A Nanobody Against the DUF2199 Protein of Pelagibaculum spongiae

Our target is the DUF2199 domain-containing protein from Pelagibaculum spongiae, or perhaps one domain of it: MQDLTFDQPEHAQSIAEEERDARVILDSDLCAIDKQHFFIRAVLLIPVLESEEHLGFGIWISQEKAHFANYLDNYDTNEIGPFIGSLANELKYDGISTLSLKTMVHFQGSGQRPLVVLDQSDHPLYLAQESGITMDRAWEITHDYLG

The binder is a nanobody, numbered straight along its chain, and this was the starting design and first reference: QVQLVESGGGLVQAGGSLRLSCAASGRTSKIVAMGWFRQAPGKEREIVGAIVTFVDLIYYADSVRGRVTISRDYAQNTVYLQMNSLKPEDTAVYYCAAQLHFGGGGRKNIEPYDYWGQGTQVTVSS

Co-folded model of the target and the binder:
């Protein structure tokens, strides 16, 4: 099952092209806007019922400056976090906005991307992560993203 | 296109102090980290210390820890290296370097630094 990935936080995607050179620093795993707003690339996993597999989303999470700095300095260790963060991509899960959903970010060390656990809410993405989804549902979601 | 110009080198007696400056110009908005490196004759270039320019992360090499301080002037895109209690083994050409994008992680290593100054000579007499 193919992972569903985003190349940047929505906040960076929203910045006008002529402003990006001055305002955005972005690579495959890290983003800073105006050297004041910080984001990290992470993975949100949804359990698939009847399977050992997960549906994966490659997403961006906003981070407080101090937590971002800690990640920069310690990305190879298991001694980071967990830290609070906010989902910075619009997945439009069941047509409901995912921007700013509260998360806990769990760092894995060894150069692996952090894992995201959504905070409890009524959002269907939280419910999906908490309870799992069927294999048929996972393929439906995948088809919607791949078009 | 970032230019880095070091200054402040010179001759100093053992036990003395020097303050090196590195002024950055050009596309400085992309600078993530600035580092100080040095190269003594016949030796490989080595890190002295580094600073990530928008958070409070400063690294000092063990050989100089406790004797050097890195600071910056945010308004002028300038980074300083204050060196105290200088020893003859500190004699080297000192280089300023800049890392413009996050990529690759390690600010302690020479490879991530994209731009380099011309160097400034520091000579410590016994």
């Amino acid at each position: 099952m193919q992972d569903l990935t985003f190349d940047q936080p929505e906040h960076a995607q929203s910045i006008a092209e002529e402003e990006r050179d001055a305002r955005v620093i972005l690579d495959s795993d890290l983003c800073a806007i105006d050297k004041q707003h910080f984001f990290i690339r992470a993975v949100l996993l949804i359990p698939v019922l009847e399977s050992e597999e997960h549906l994966g989303f490659g997403i961006w999470i906003s981070q407080e400056k101090a937590h971002f700095a800690n990640y920069l300095d310690n990305y190879d260790t298991n001694e980071i976090g967990p830290f609070i963060g906010s989902l910075a991509n619009e997945l439009k899960y069941d047509g409901i906005s995912t921007l700013s959903l509260k998360t806990m970010v769990h760092f894995q060390g060894s150069g692996q991307r952090p894992l995201v656990v959504l905070d409890q809410s009524d959002h269907p993405l939280y419910l999906a992560q908490e309870s799992g989804i069927t294999m048929d549902r996972a393929w439906e979601i995948t088809h919607d993203y791949l078009g | 296109q970032v230019q880095l110009v070091e200054s402040g080198g010179g001759l100093v007696q053992a036990g003395g102090s020097l303050r090196l400056s590195c002024a950055a110009s050009g596309r400085t908005s992309k600078i993530v980290a600035m580092g100080w490196f040095r190269q003594a004759p016949g030796k490989e270039r080595e890190i002295v210390g580094a600073i990530v320019t928008f958070v409070d992360l400063i690294y000092y090499a063990d050989s100089v820890r406790g004797r050097v301080t890195i600071s910056r002037d945010y308004a002028q895109n300038t980074v300083y290296l204050q060196m105290n209690s200088l020893k003859p083994e500190d004699t080297a050409v000192y280089y300023c370097a800049a890392q413009l994008h996050f990529g690759g992680g390690g600010r302690k290593n020479i490879e991530p630094y994209d731009y380099w100054g011309q160097g400034t000579q520091v000579t410590v007499s016994s």

Everything that follows, structures and verdicts alike, is a prediction model's opinion of the interface; nothing was measured at the bench.

The first round was V52T, in the nanobody's second binding loop. The modelled interaction got weaker, so the reference stayed. V52 had made only slight contact with the target's L72, and the model could not place T52 reliably. Threonine is close to valine in size but more polar, which probably suits a greasy neighbor like L72 less well.

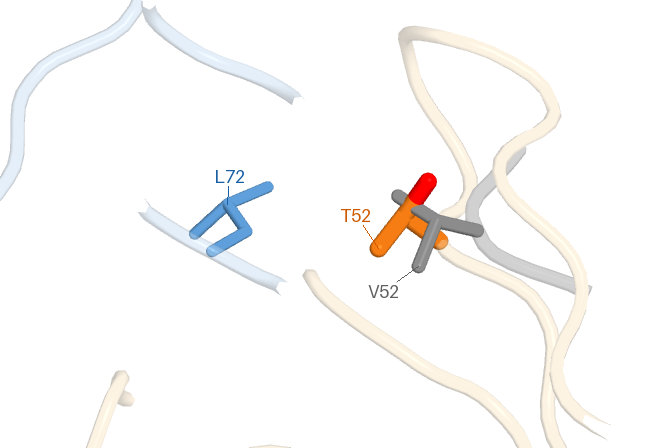
V52T on the binder, with the old side chain in gray, the new one in orange and the target's L72 in blue. The close-ups each come from a single predicted structure, whose polar contacts are dashed; the description keeps to bonds found in a majority of the models.

Next came a pair of substitutions, F54D in the second loop and F102Y in the third. The modelled interaction came out about as strong as before, and the reference was kept. F54 had packed against the target's K35 and F38; D54 still did, and added a salt bridge to K35. Y102 kept the target's I25, L30 and F68, lost D27 and C31, and picked up A32 and L72. Perhaps the new charge pairing made up for the lost aromatic ring at 54, but the two changes were never separated.

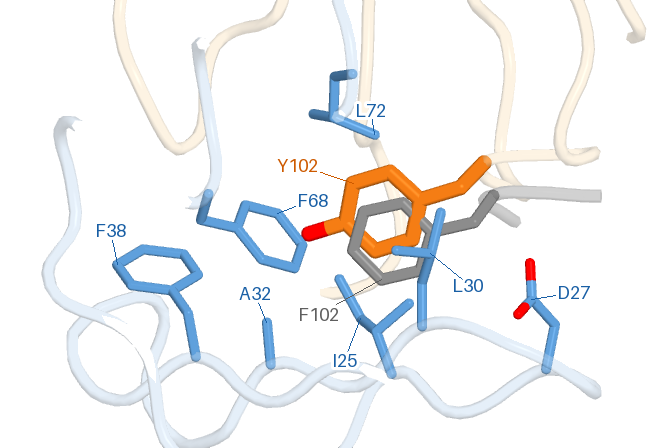
F102Y on the binder, with the target's I25, D27, L30, A32, F38, F68 and L72.

Then three substitutions together: T28S in the first loop, with L100R and G105S in the third. This weakened the modelled interaction, and the reference held. All three positions had only grazed the target, at K35, I25 and Y75 respectively. S28 and R100 lost even that, while S105 still brushed Y75. Elsewhere, the binder's S29 came away from the target's A22, and L57 gained L72. Trading greasy L100 for a charged arginine near I25 may have hurt, but the round can't single it out.

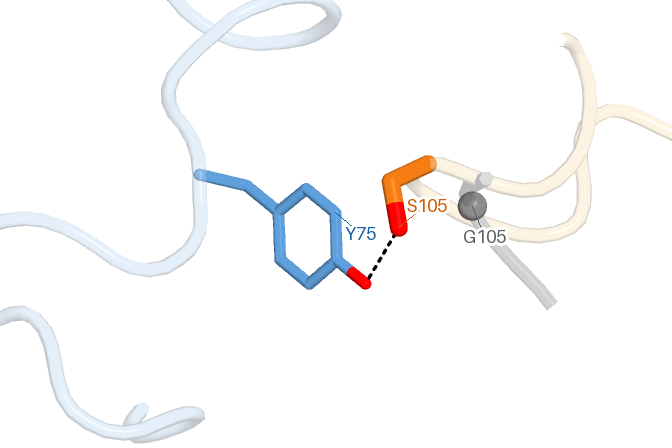
G105S on the binder, with the target's Y75.

The following round was P112G, late in the third loop. The modelled interaction got far stronger, and P112G went into the reference. Neither P112 nor G112 touched the target. The one gain was at a distance, where the binder's L57 now packed against the target's L72. That hardly explains so large a change. Glycine is more flexible than proline, so the loop may have settled differently, but that is a guess.

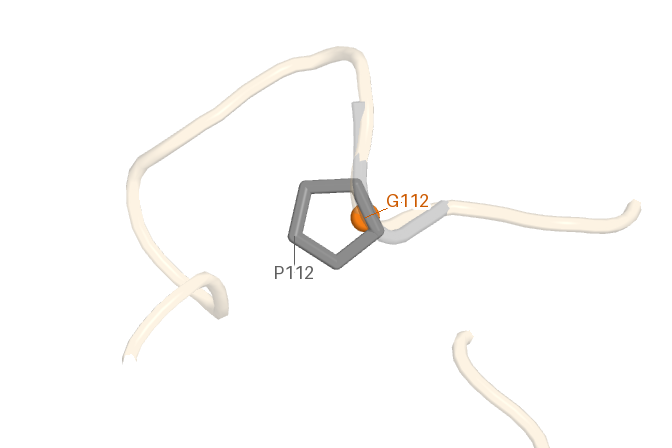
P112G on the binder, with no target residue close enough to be drawn.

On that new reference, three substitutions arrived at once: V32I in the first loop, F54L in the second and R107W in the third. Together they made the modelled interaction stronger, and all three were carried forward. I32 kept V32's contact with the target's I25. L54 gave up K35 and F38, kept I25, and reached A32 and F68. R107 had only skimmed L72 and D73, whereas W107's side chain hydrogen-bonded to the backbone of L72. The binder's F102 also gained a backbone hydrogen bond to D27. Some contacts were lost, including I31's backbone bond to K35. More greasy surface against a largely greasy patch is a plausible reason, with the credit shared.

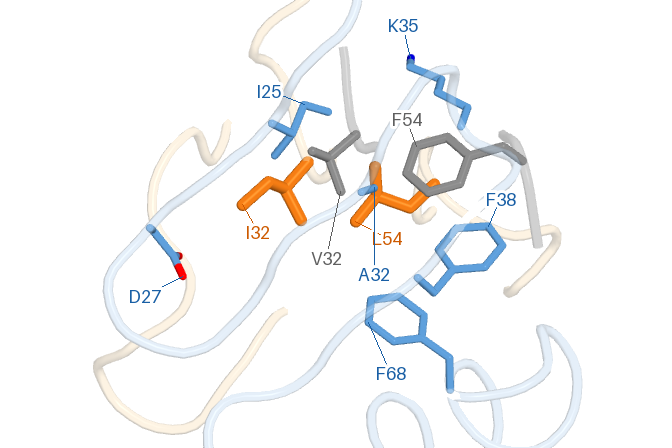
F54L and V32I on the binder, with the target's I25, D27, A32, K35, F38 and F68.

Another trio followed: S29F in the first loop, L57Y in the second and G105W in the third. The modelled interaction became far weaker, and the reference was unchanged. F29 actually gained neighbors, packing on the target's A22, R23, I25 and K35, though S29's hydrogen bond to the backbone of D21 was gone. Y57 lost all steady contact, where L57 had packed on A69, L72 and D73. W105 did no more than graze Y75. The bulkier, more polar tyrosine may have fitted badly at 57, but any of the three could have contributed.

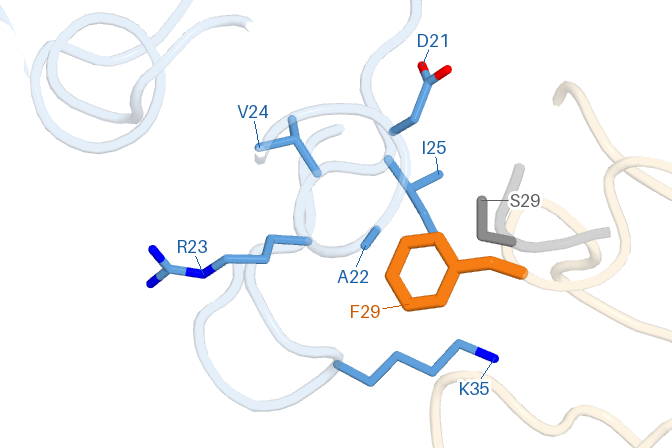
S29F on the binder, with the target's D21, A22, R23, V24, I25 and K35.

Position 57 came up again in L57A, alongside F102L and G105Y in the third loop. Again the modelled interaction was much weaker, and the reference stood. A57 reached none of the three target residues L57 had packed on. L102 kept its backbone bond to D27 and its packing on L30, but let go of L72 and Y75. Y105 offered only a glancing touch on Y75. Alanine is probably just too small to fill leucine's place, though the loss belongs to the set.

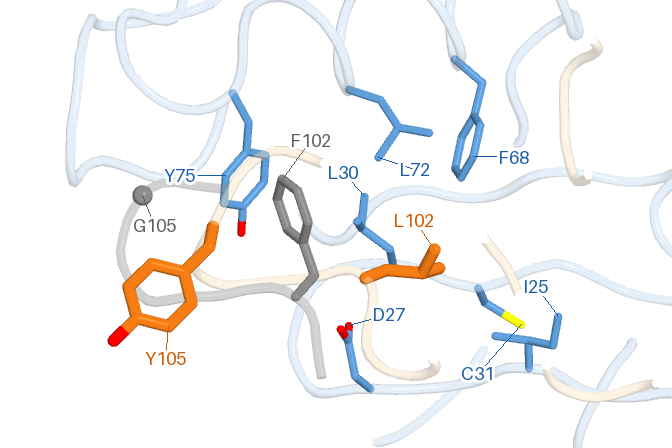
F102L and G105Y on the binder, with the target's I25, D27, L30, C31, F68, L72 and Y75.

A single substitution next, T53S, in the second loop. The modelled interaction was essentially unchanged, so the reference remained. Threonine and serine both made only light contact with the target's K35. Two contacts appeared elsewhere, a backbone hydrogen bond from the binder's G103 to D27 and packing of W107 on L72, without shifting the verdict. Serine is simply a smaller hydroxyl side chain, so a quiet result at a lightly used position seems reasonable.

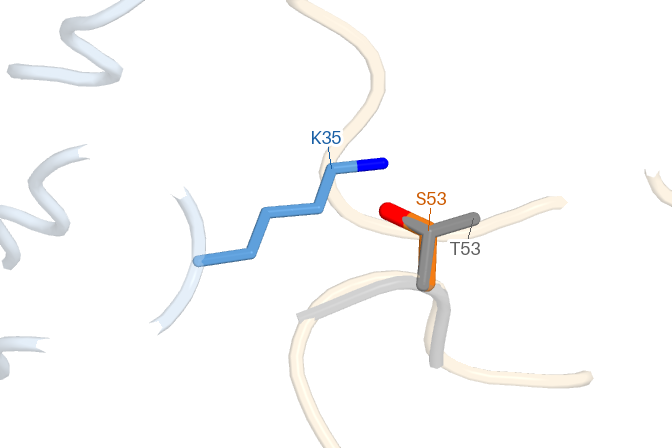
T53S on the binder, with the target's K35.

Two second-loop positions changed together in the round after that, L54M and L57K. The modelled interaction weakened, and neither was adopted. M54 looked comfortable, keeping the target's I25, A32 and F68 and adding L30. K57 formed a salt bridge with D73 but lost its packing on A69 and L72. The side-chain hydrogen bonds from the binder's W107 and K108 to the backbones of L72 and D73 also vanished. It may be that a charge pair at 57 doesn't repay the greasy contact it replaces.

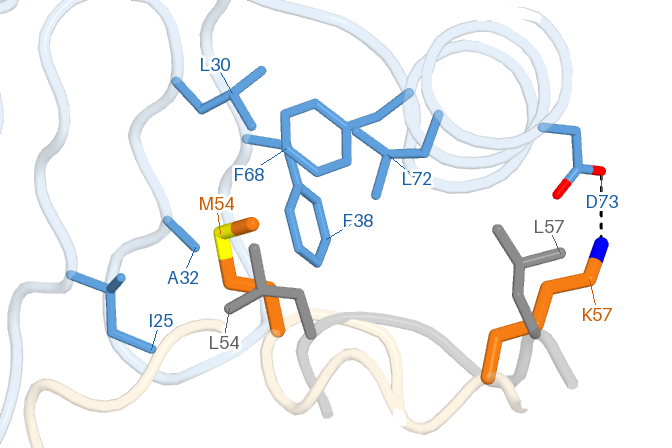
L54M and L57K on the binder, with the target's I25, L30, A32, F38, F68, L72 and D73.

H101Y, in the third loop, was tried alone. The modelled interaction stayed level, and the reference was retained. Both side chains barely met the target's D27. New contacts did show up elsewhere: S29 on A22, K30's side chain to the backbone of R20, and N109 with D76. Those extra contacts didn't translate into a stronger prediction, and nothing in the contacts themselves says why.

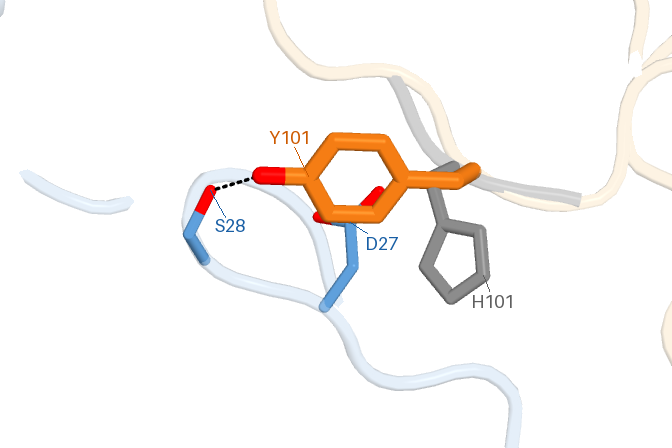
H101Y on the binder, with the target's D27 and S28.

The same position returned in the next round as H101E, paired with V55K in the second loop. The modelled interaction fell sharply, and the pair was dropped. V55 had packed on the target's F38, K65, F68 and A69; neither K55 nor E101 could be placed with any certainty. Charge offers a likely reason: K55 would sit near the positive K65, and E101 near the negative D27. Which one did more harm is unknown.

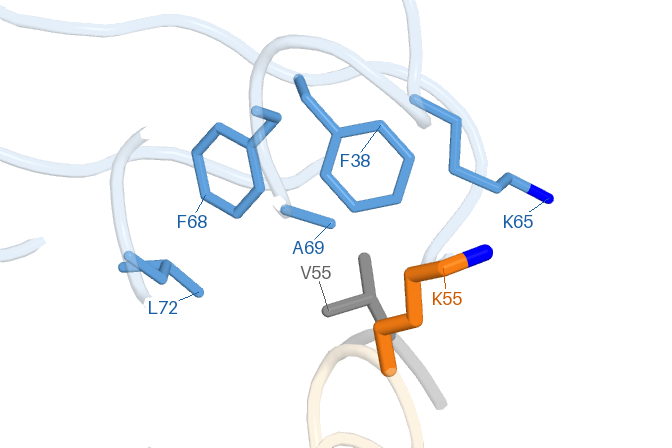
V55K on the binder, with the target's F38, K65, F68, A69 and L72.

Then L54F in the second loop, joined by W107F in the third. The modelled interaction got stronger, and both became part of the reference. F54 brought back the starting residue and kept I25, A32 and F68 while adding the target's L30, K35 and F38. F107 packed on L72, in place of W107's hydrogen bond to that residue's backbone. The binder's I32 also gained D27, while L57 lost A69. The larger aromatic ring at 54 probably helps cover this greasy patch, but the two substitutions share the result.

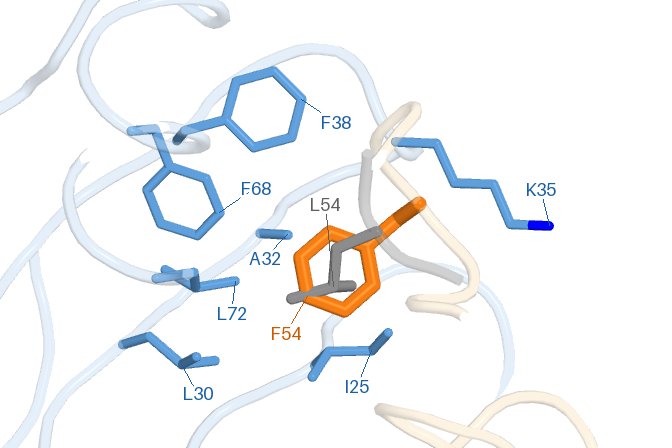
L54F on the binder, with the target's I25, L30, A32, K35, F38, F68 and L72.

With that reference in place, three substitutions went in: R27S in the first loop, T53V in the second and G104N in the third. The modelled interaction weakened, and the reference was left alone. R27 had held a salt bridge with the target's D21, and uncharged S27 could not. V53 lost T53's light touch on I25 and K35. N104 lost the backbone hydrogen bond G104 had made to Y75. Losing the charge pair at D21 is a reasonable suspect, not a proven one.

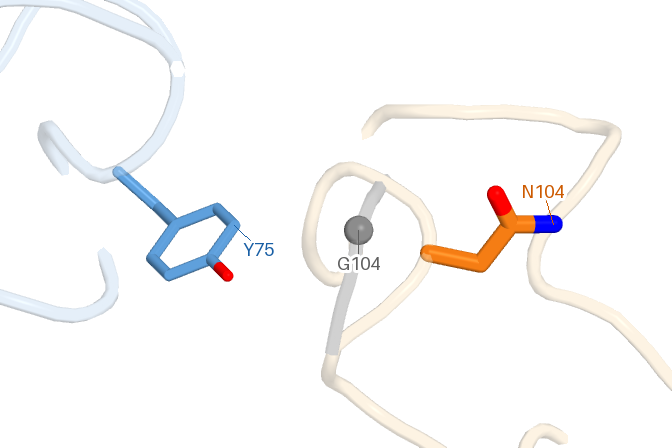
G104N on the binder, with the target's Y75.

I32L, in the first loop, stood alone. It left the modelled interaction weaker, so isoleucine stayed. I32 had packed on the target's I25 and D27, and L32 only skimmed them. Nearby, K30 took over the salt bridge with D21 that R27 had held, and S29 lost its bond to D21's backbone. Leucine is just as greasy and the same size, so the difference presumably lies in its shape.

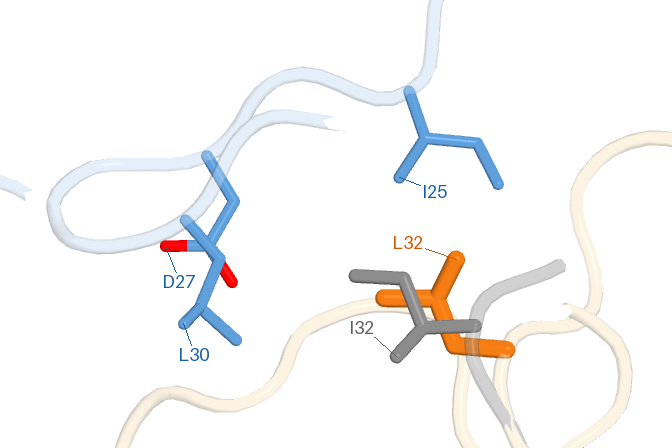
I32L on the binder, with the target's I25, D27 and L30.

G106N, in the third loop, was also a lone substitution. The modelled interaction was weaker for it, and the glycine was kept. N106 lightly touched the target's L72, Y75 and D76, where G106 had met only Y75. Meanwhile I32 came off D27, F54 came off I25, and K30 lost its bond to the backbone of R20. The added bulk may have disturbed the fit elsewhere.

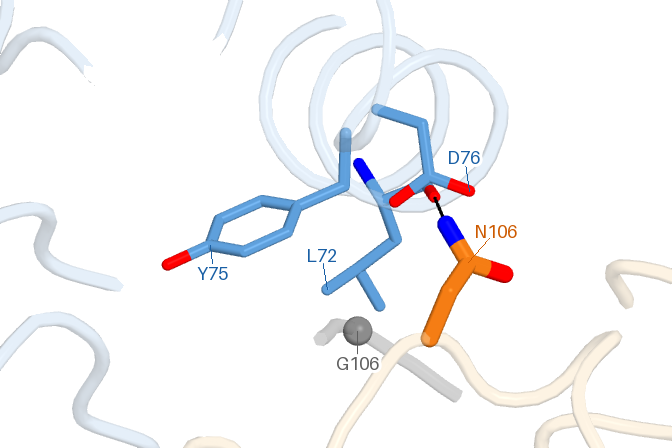
G106N on the binder, with the target's L72, Y75 and D76.

Attention returned to position 102 with F102I, by itself. The modelled interaction weakened, and phenylalanine stayed. I102 preserved the backbone hydrogen bond to the target's D27 and the packing on L30 and Y75, but lost L72. The backbone bonds from the binder's G103 to D27 and G104 to Y75 went too. Isoleucine is greasy but smaller and not aromatic, which may be the shortfall.

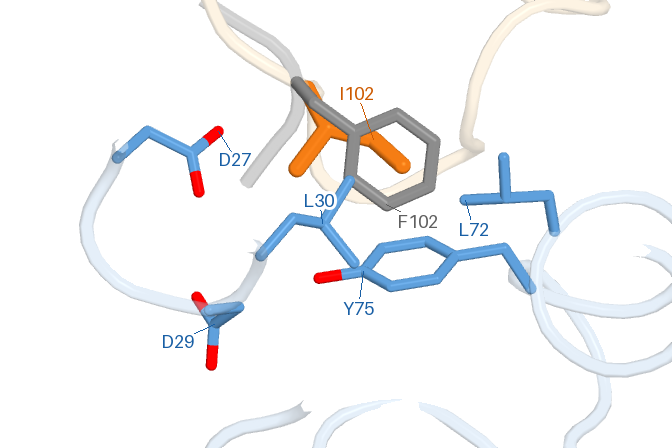
F102I on the binder, with the target's D27, D29, L30, L72 and Y75.

The same residue was then changed to arginine, F102R, again alone. This time the modelled interaction was far weaker, and the reference stood. R102 kept the same contacts I102 had: the backbone bond to D27, plus L30 and Y75. The binder's V55 lost F68, and G103 lost its bond to D27. A charged side chain is probably a poor exchange for a greasy ring here, even with acidic D27 close by.

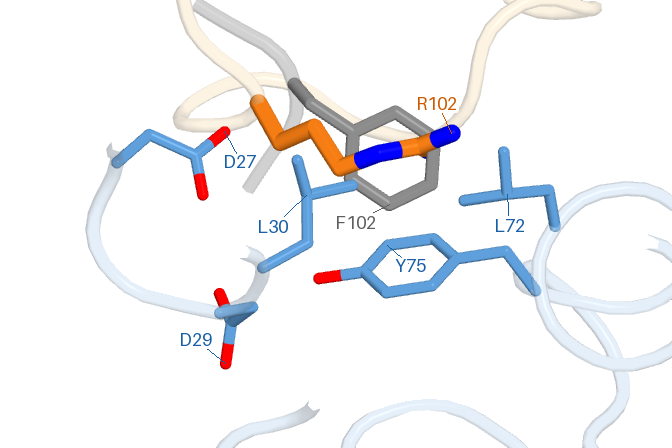
F102R on the binder, with the target's D27, D29, L30, L72 and Y75.

One more trio, all in the third loop: L100F, F102L and F107W. The modelled interaction was again far weaker, and none was taken up. F100 lost L100's faint contact with the target's D27. L102 kept every contact F102 had made, and W107 kept L72 while regaining the bond to its backbone. What disappeared lay nearby: G103's bond to D27, G104's to Y75 and K30's to R20. The direct contacts don't account for so large a drop.

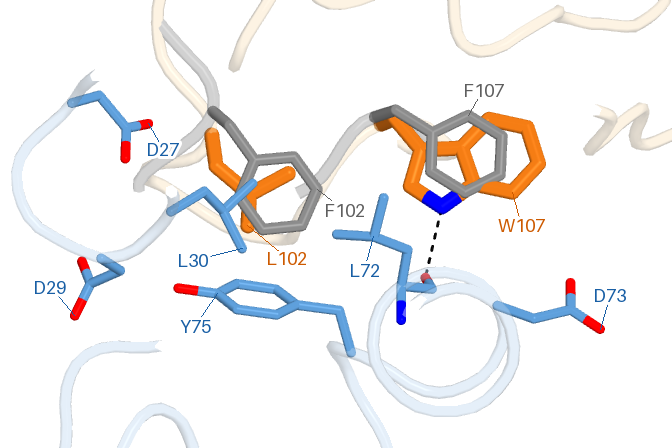
F102L and F107W on the binder, with the target's D27, D29, L30, L72, D73 and Y75.

So the overall best was the design that took in L54F and W107F, with a modelled interaction far stronger than the start's. It differs from the start by V32I, R107F and P112G: QVQLVESGGGLVQAGGSLRLSCAASGRTSKIIAMGWFRQAPGKEREIVGAIVTFVDLIYYADSVRGRVTISRDYAQNTVYLQMNSLKPEDTAVYYCAAQLHFGGGGFKNIEGYDYWGQGTQVTVSS

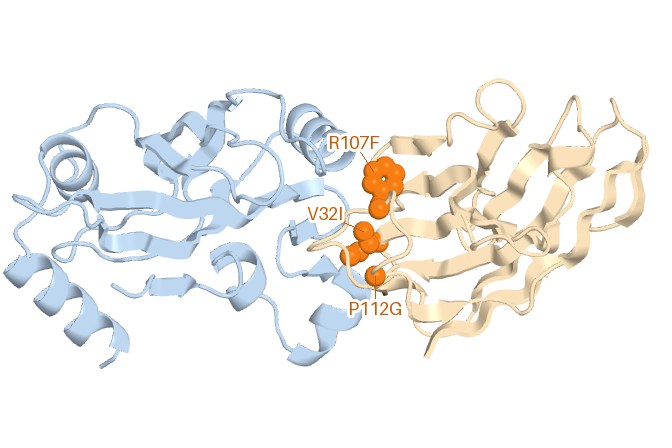
The whole final complex, target in pale blue and binder in pale orange, with the side chains that differ from the start as orange spheres.

What does this target want, then, as far as the predictions go? They favor greasy side chains over its patch of I25, L30, A32, F38, F68 and L72. Phenylalanine at 102 is the best supported: isoleucine and arginine each lost alone, and leucine appeared only in losing sets, though tyrosine held level in a pair. At 32, isoleucine beat leucine directly. Phenylalanine serves at 54, although leucine also rode in an improving set. Leucine at 57 and valine at 55 look worth keeping, with their replacements tested only in company. At 107, tryptophan and then phenylalanine came in with improving sets, so a large aromatic seems suitable, though neither was isolated.

Around that patch, the target's acidic D21 and D73 suit positive partners, here R27 and K108. The glycines at 103 and 104 offer backbone hydrogen bonds, and G106 did better than asparagine. Glycine at 112 was a large predicted gain on its own, for reasons the contacts don't show.

As for what to avoid, the predictions speak against arginine at 102 and threonine at 52, and more tentatively against charge at 55 or 57 and bulk at 105. A new contact is no guarantee either: several rounds gained some and still came out weaker.